# Shaping a minibinder for a response regulator receiver protein

The target is a bacterial response regulator receiver protein.

Target sequence: MPGDILVVDDEPSMLDLLKKIFEDEGYNVVTASNAYEAIKATHKNNFYVIYLDLNMPDTNGVELCRKIREKNQFAWITAITGARSLFEINECREAGFDDYYTKPFDIEVILGNTEKAFARIERWKLSK

Starting minibinder: PSEEMRRLLEELERKIRELAKKYGIEGGPELMSAVIQYIYYIARKKPSKRAEKLFNFLLELMSKHMPPEKAEKFLKEALEIFREVMKKRDR

Backbone model:
């Protein structure tokens, strides 16, 4: 199954963690460490679930979400941000994020969010 | 998150960085974020296969920066720090 989940975070250890968590649950994971890699990945594959870190150097995570949304209205895009994030919840919603979590997050909550996101997308597909 | 939770997380980060300095750990902010994430998960859960897998995964990541015995000792102390800090949230 090509690219179930895209994870975007500039911290290699966080990418490794999230990749491990999702792969252990049977998901196919693509990682990106910056906006360029994220956009490149979205041109290669249609992701249904995307996790974006808002606090990346040289990357505006909100603007990245807007860019992804230009060509993908179906993906469930969740913001993940550090405790000192400058981004407001309303700003994230206006950019097209579907959900928002702060670090550190509960791994079980992230897995539940992912499961619900895929279930919602499956309902969307079936309603066609 | 609540203002209280933010304050507690800031205190946790400060104490973990102090512990890392005590251990001479050069891993810096990148490694500390992952440590805090794992400790936050492990400290809140009963023992489980997922918790065990993630603990061992974190040990593997840290072993790139220090001997495994040292990494394990550091993580156990970091867990105790987390538990101490979270007692302040009481209720």
């Amino acid at each position: 199954m090509p690219g179930d989940i895209l994870v975007v975070d500039d911290e290699p250890s966080m990418l490794d963690l999230l990749k491990k968590i999702f792969e252990d649950e049977g998901y196919n994971v693509v990682t990106a460490s910056n906006a360029y890699e994220a956009i490149k990945a979205t041109h290669k594959n249609n992701f249904y679930v995307i996790y974006l870190d808002l606090n990346m150097p040289d990357t505006n995570g909100v603007e990245l979400c807007r860019k992804i949304r230009e060509k993908n209205q179906f993906a469930w895009i969740t913001a993940i941000t550090g405790a000192r994030s400058l981004f407001e919840i309303n700003e994230c919603r206006e950019a097209g994020f579907d959900d928002y979590y702060t670090k550190p997050f509960d791994i079980e909550v992230i897995l539940g969010n992912t499961e619900k996101a895929f279930a919602r997308i499956e309902r969307w597909k079936l309603s066609k | 998150p609540s203002e209280e939770m933010r304050r507690l997380l800031e205190e946790l980060e400060r104490k973990i960085r102090e512990l890392a300095k005590k251990y001479g750990i050069e891993g810096g902010p990148e490694l500390m974020s992952a440590v805090i994430q794992y400790i936050y998960y492990i400290a809140r859960k009963k023992p489980s296969k997922r918790a065990e897998k993630l603990f061992n995964f974190l040990l593997e990541l840290m072993s790139k920066h220090m001997p495994p015995e040292k990494a394990e000792k550091f993580l156990k102390e970091a867990l105790e720090i987390f538990r101490e800090v979270m007692k302040k949230r009481d209720r």

All structures and binding outcomes here are computed predictions, not measurements.

## Along the binder's second helix

Problem: Is there any binding benefit from E to S at position 30?

Solution: Yes, a predicted benefit. The starting binder has no reliable docked arrangement, but with S30 it settles in. The serine, in helix 2, rests against target E11 and hydrogen bonds to the backbone of target S13. A glutamate here plausibly clashes with the negative charge of E11. The S30 variant becomes the working design.

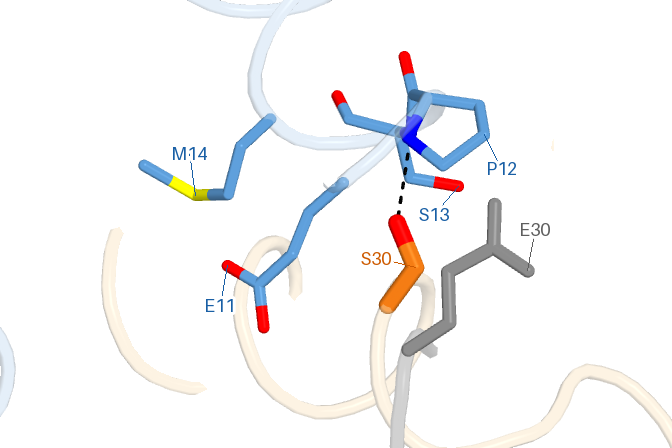
E to S at position 30 beside target E11, P12, S13 and M14, with the old side chain gray, the new one orange and target residues blue. These views use one predicted model apiece and draw its polar contacts as dashes; the description keeps to bonds found in a majority of the models.

Problem: Assume Y to R at position 41 is introduced. Is binding predicted to drop?

Solution: Yes, it is predicted to drop sharply. Binder Y41, in helix 2, lies against target I107 and E108 and hydrogen bonds to E108. With arginine, the complex becomes uncertain. A positive charge might seem to suit E108, but the ring's broad surface probably matters more. Y41 stays.

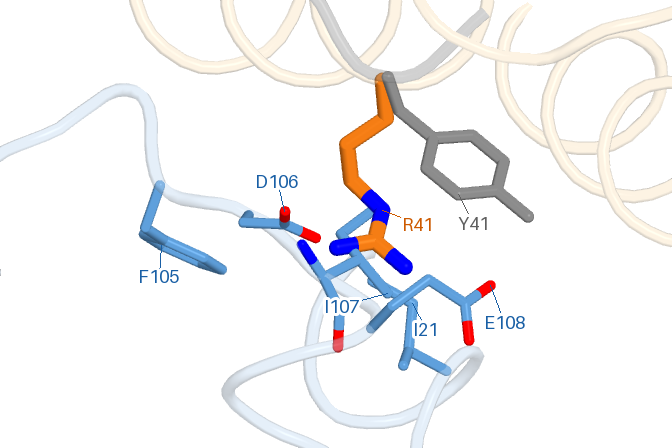
Y to R at position 41, overlaid on the earlier design's pose, near target I21, F105, I107 and E108.

Problem: With A to G at position 34, Q to L at position 37 and R to Y at position 44, is binding tightened or loosened?

Solution: Greatly loosened, by the look of the prediction. Along helix 2, A34 touches target S13 and R44 forms a salt bridge with target D106. Between them, Q37 meets target M14, L17, P104 and F105, hydrogen bonding to the F105 backbone. The variant has no convincing placement, and we cannot tell which substitution is responsible. None is kept.

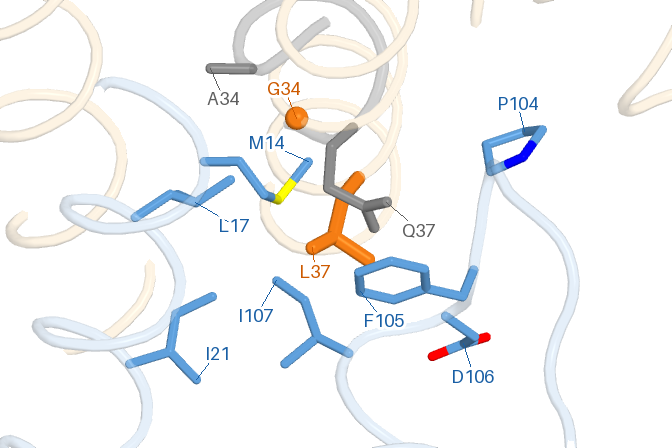
Q to L at position 37 and A to G at position 34, with target M14, L17, P104 and F105.

Problem: If we introduce A to D at position 34, should we expect the binder to improve?

Solution: No, expect a steep decline. The small methyl group of A34 sits against target S13, and with aspartate there the binder no longer docks reliably. The site probably has little room for a charged group, especially with acidic target E11 and D16 in the vicinity. Alanine remains.

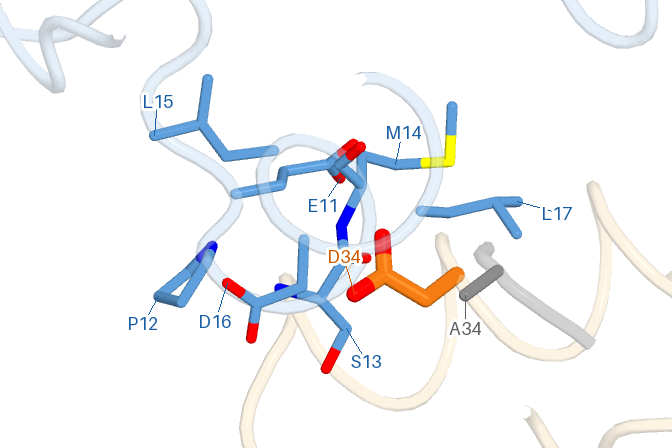
A to D at position 34, overlaid on the earlier design's pose, near target E11, S13, M14, D16 and L17.

Problem: Would you expect L to N at position 31, Y to R at position 41 and F to Y at position 57 to loosen the binder's hold?

Solution: Yes, the modelled hold loosens badly. In the working design, L31 only grazes target S13, Y41 covers target I107 and E108, and F57 in helix 3 leans on target D16, L17 and K20. The variant finds no dependable position. Since R41 does similar damage alone, this round says little about the other substitutions. All are discarded.

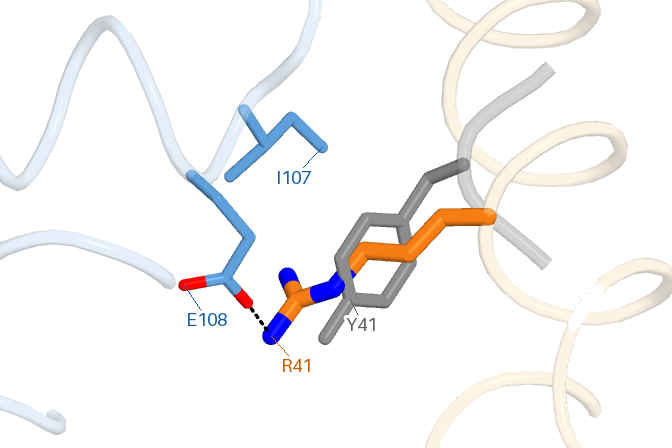
Y to R at position 41 beside target I107 and E108.

## The neighbouring helices and the P104 loop

Problem: Suppose we are deciding whether to order the variant with L to Y at position 9. Does it bind better or worse than the working design?

Solution: Neither, it is predicted to be about the same. Both leucine and tyrosine reach from helix 1 to target P104, so the larger ring finds no new partner. Binder R44 loses its salt bridge with target D106 at no evident net cost. We stay with L9.

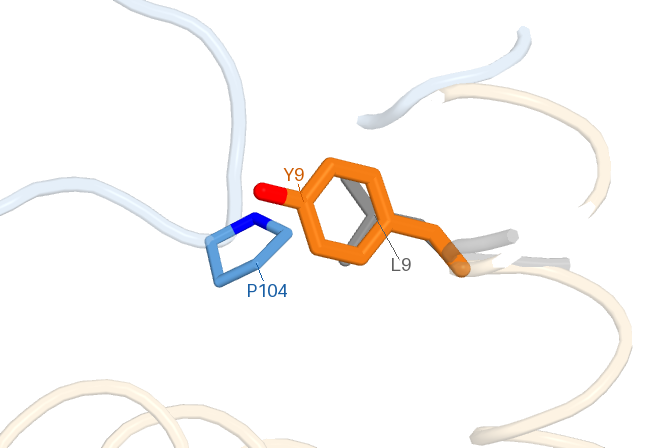
L to Y at position 9 next to target P104.

Problem: Does F to I at position 57 bring any binding benefit?

Solution: None, it is a predicted liability. The F57 ring spreads across target D16, L17 and K20, whereas the isoleucine variant cannot be placed with confidence. Isoleucine is also hydrophobic, but its shorter, branched shape probably cannot cover the same stretch of target helix. F57 is retained.

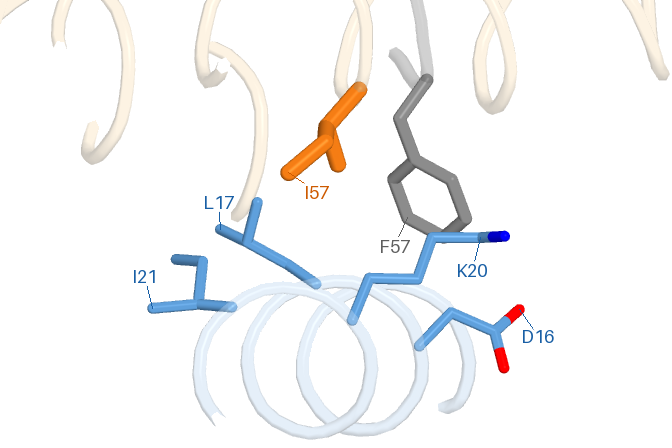
F to I at position 57 facing target D16, L17, K20 and I21.

Problem: Assume L to D at position 31, Y to E at position 40 and L to I at position 54 go in together. Is binding predicted to drop?

Solution: Yes, a large drop is predicted. Beforehand, L31 brushes target S13, Y40 rests on target P104 and F105, and L54 in helix 3 meets target I21. Afterwards, no clear binding arrangement emerges. Adding negative charge near an acidic surface may hurt, though the effects cannot be separated. The working design is unchanged.

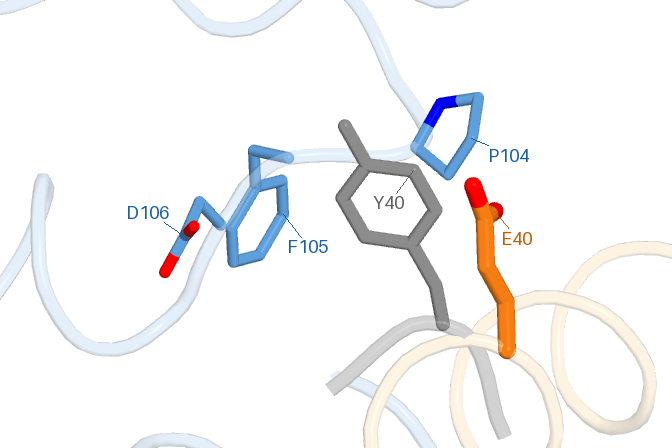
Y to E at position 40 near target P104, F105 and D106.

Problem: With Y to K at position 40, is binding tightened or loosened?

Solution: Tightened, by the look of the model. Lysine gives up the tyrosine's contacts with target P104 and F105 and makes no lasting ones itself, but the binder shifts. Its A34 and Y38 now reach target L17, and Q37 hydrogen bonds to the backbone of target I107. Binder L9 leaves target P104, while S30 and S33 lose their hydrogen bonds to target S13 and E11.

The gain may come from this new seating, or from a positive charge complementing the acidic target. K40 joins the working design.

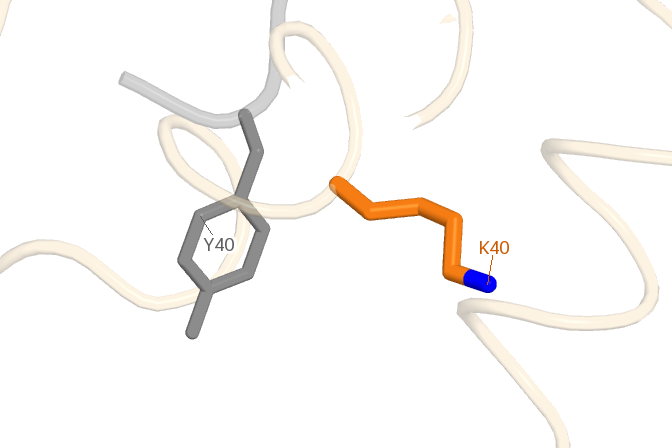
Y to K at position 40, with the old binder overlaid on the new pose and no target residue close enough to draw.

## Around target L17, and the binder's N terminus

Problem: If we introduce A to E at position 20, L to M at position 58 and E to D at position 69, should we expect improvement?

Solution: Yes, improvement is expected. Position 20 in helix 1 and position 69 in helix 4 make no consistent target contact before or after. In helix 3, however, M58 reaches target L17, which L58 does not.

The binder shifts again. L31 settles against target S13 and M14, A34 trades target S13 and L17 for M14, and Q37 loses its hydrogen bond to target I107. This round alone cannot assign credit, and all three substitutions carry forward.

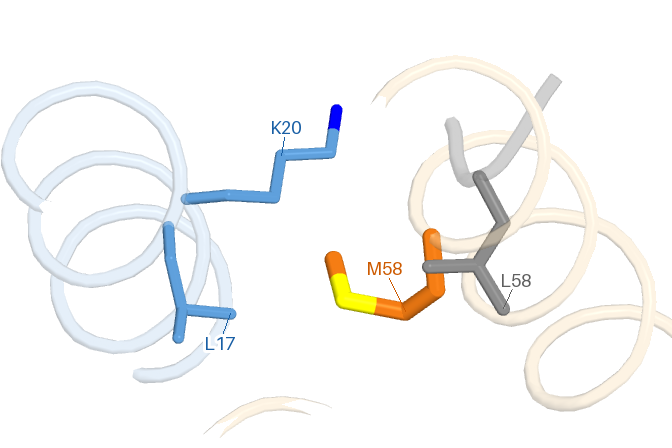
L to M at position 58 near target L17 and K20.

Problem: Would you expect Q to V at position 37 to loosen the binder's hold?

Solution: Yes, it loosens greatly in the prediction. Q37 now only skims target F105 and I107, while valine presses against both and against target L17. But the binder moves: its S30, A34 and Y41 pick up target E11, S13 and I21 respectively, L31 leaves target S13 and M14, and A34 leaves target F105. Better local packing seems to cost the better overall fit. Q37 stays.

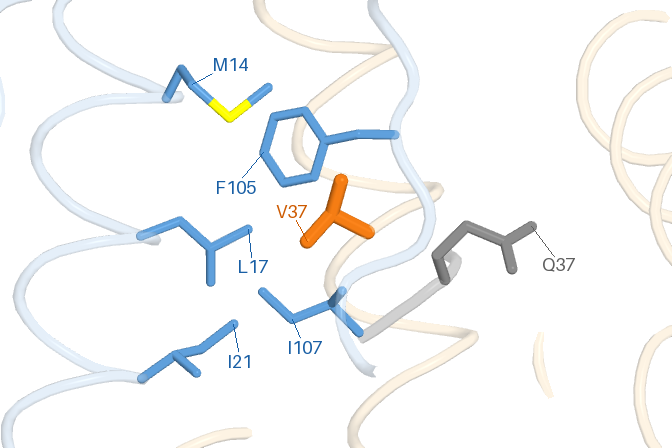
Q to V at position 37 among target M14, L17, I21, F105 and I107.

Problem: Before ordering a variant with P to M at position 1, we want to know: does it bind better or worse?

Solution: Neither, predicted binding is about the same. Neither residue at this end of the chain engages the target consistently, which fits the lack of an effect. P1 is kept.

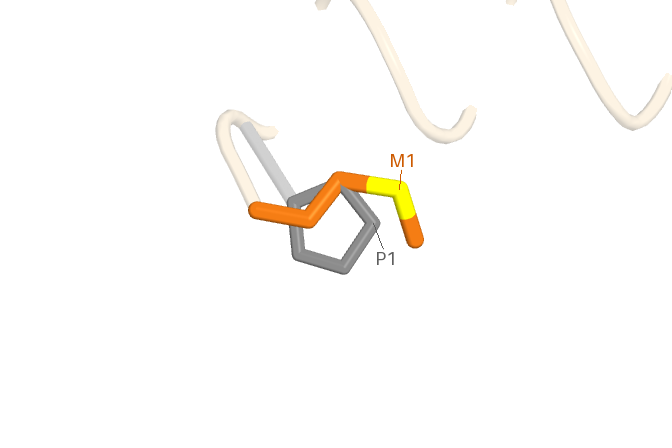
P to M at position 1, with no target residue close enough to draw.

Problem: Is there any binding benefit from M to L at position 58?

Solution: None, it is a major predicted liability. Restoring leucine removes this position's contact with target L17, and the binder slides. L31 comes off target S13 and M14, A34 swaps target M14 for S13 and L17, and S30 meets target E11.

This isolates M58 as an important member of the earlier trio. Its longer, flexible side chain probably spans a gap that leucine cannot. Methionine stays.

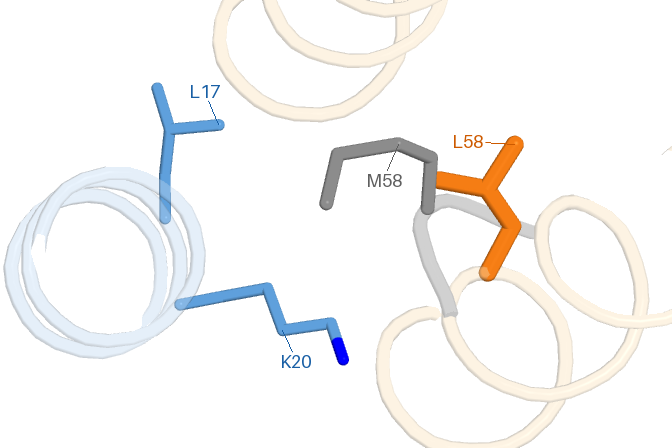
M to L at position 58 near target L17 and K20.

Problem: Assume V to G at position 35, Y to Q at position 41 and L to D at position 61. Is binding predicted to drop?

Solution: Yes, it is predicted to fall a long way. V35 in helix 2 lightly touches target L17, and L61 in helix 3 covers target S13 and L17. Y41 lies along target I107, E108 and L111 while hydrogen bonding to target E25. The variant's docking is unresolved. Each substitution removes nonpolar surface, so any could contribute, and none is adopted.

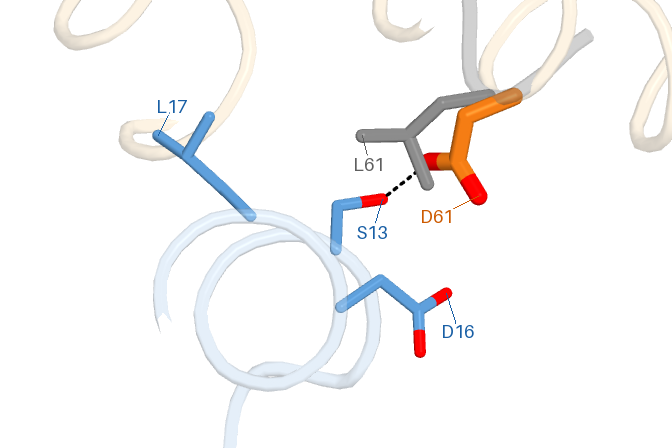
L to D at position 61 beside target S13, D16 and L17.

## The charged rim

Problem: With R to T at position 44, R to K at position 50 and F to N at position 57, is binding tightened or loosened?

Solution: Much loosened, going by the model. The salt bridges from R44 to target E108 and from R50, in helix 3, to target D24 disappear. N57 just brushes target K20, where F57 covers both D16 and K20.

Binder A34, K46 and L54 also lose their respective contacts with target M14, D24 and K20. New hydrogen bonds, from Q37 to the backbone of target F105 and I107 and from Y38 to target D24, do not compensate. Losing the F57 ring is a plausible cause, though it is not isolated here. We keep the working design.

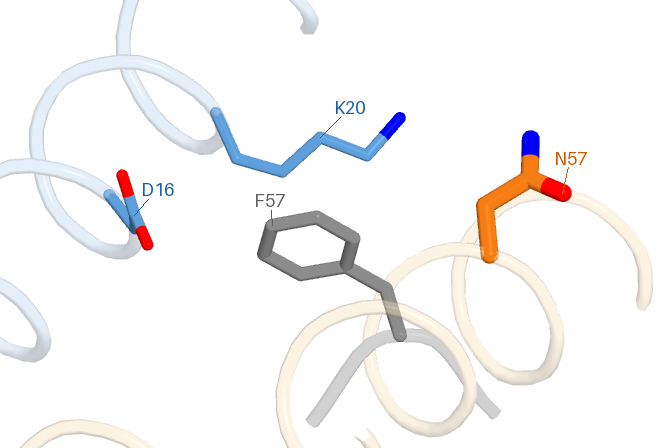
F to N at position 57 facing target D16 and K20.

Problem: If we introduce R to N at position 44, should we expect the binder to improve?

Solution: No, expect no meaningful change. The salt bridge with target E108 dwindles to a glancing contact. Charge pairs at an interface's edge often add little, because water solvates the separated charges well. R44 stays.

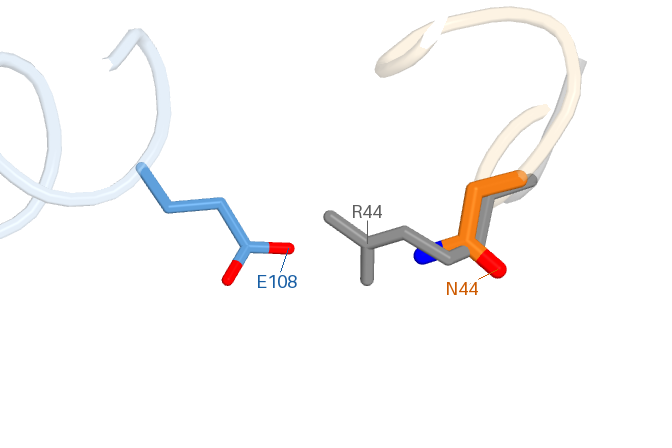
R to N at position 44 beside target E108.

Problem: Would you expect R to G at position 44 to loosen the binder's hold?

Solution: No, the predicted hold is essentially unchanged. Glycine loses the bridge to target E108 and offers no stable contact in its place. The arginine therefore looks dispensable, although nothing is gained by replacing it, so it remains.

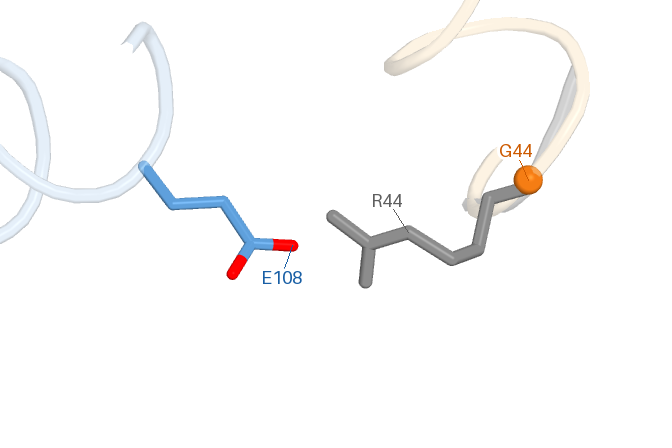
R to G at position 44 beside target E108.

## The patch at target S13 and M14

Problem: We are weighing an order for L to Y at position 31. Does that variant bind better or worse?

Solution: Far worse, according to the prediction. Tyrosine keeps leucine's contacts with target S13 and M14 and adds L17. Binder Q37 also gains target I107, and R50 hydrogen bonds to the backbone of target D24. Yet A34, L54 and F57 lose target M14, K20 and D16 respectively. The bulky ring may wedge its neighbours away from the surface. L31 stays.

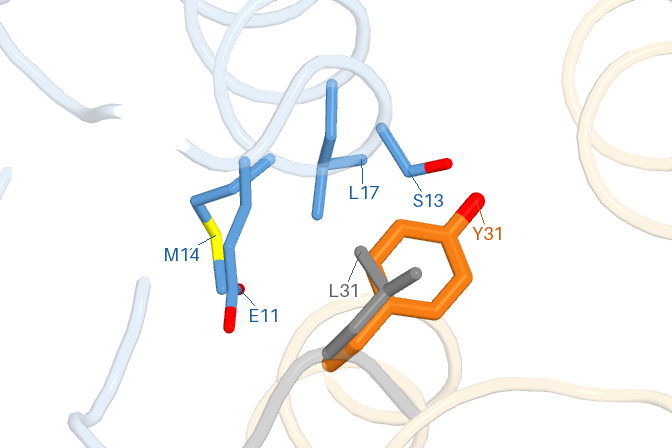
L to Y at position 31 near target E11, S13, M14 and L17.

## What this target wants from a binder

The best design overall carries E20, S30, K40, M58 and D69. It is predicted to bind far better than the starting binder, with a confidently modelled interface.

Final sequence: PSEEMRRLLEELERKIRELEKKYGIEGGPSLMSAVIQYIKYIARKKPSKRAEKLFNFMLELMSKHMPPDKAEKFLKEALEIFREVMKKRDR

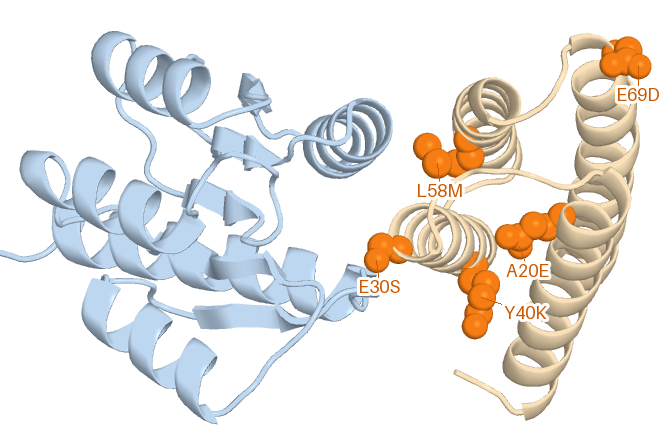
The final complex, with the target pale blue, the binder pale orange and side chains that differ from the start shown as orange spheres.

The predictions favor a largely nonpolar face built from binder helices 2 and 3. It needs a tyrosine ring at position 41 against target I107 and L111, phenylalanine at 57 across target D16 and K20, and methionine at 58 reaching target L17. Binder Y38 and L61 also cover L17, although neither is tested alone. Near target M14, leucine at 31 and a small alanine at 34 fit well. Serine at 30, glutamine at 37 and lysine at 40 are favored too, probably for how they let the binder sit.

Around that core, binder R44, K45, K46, R50 and K64 pair with the target's acidic D16, D24, E25 and E108. Position 44 tolerates losing its charge, while the other bridges are not individually tested.

The predictions argue against acidic side chains at 30 and 34, a bulky ring at 31, valine at 37, leucine at 58, and giving up the aromatic rings at 41 and 57. They favor preserving the fit of the whole face over adding contacts at any single position.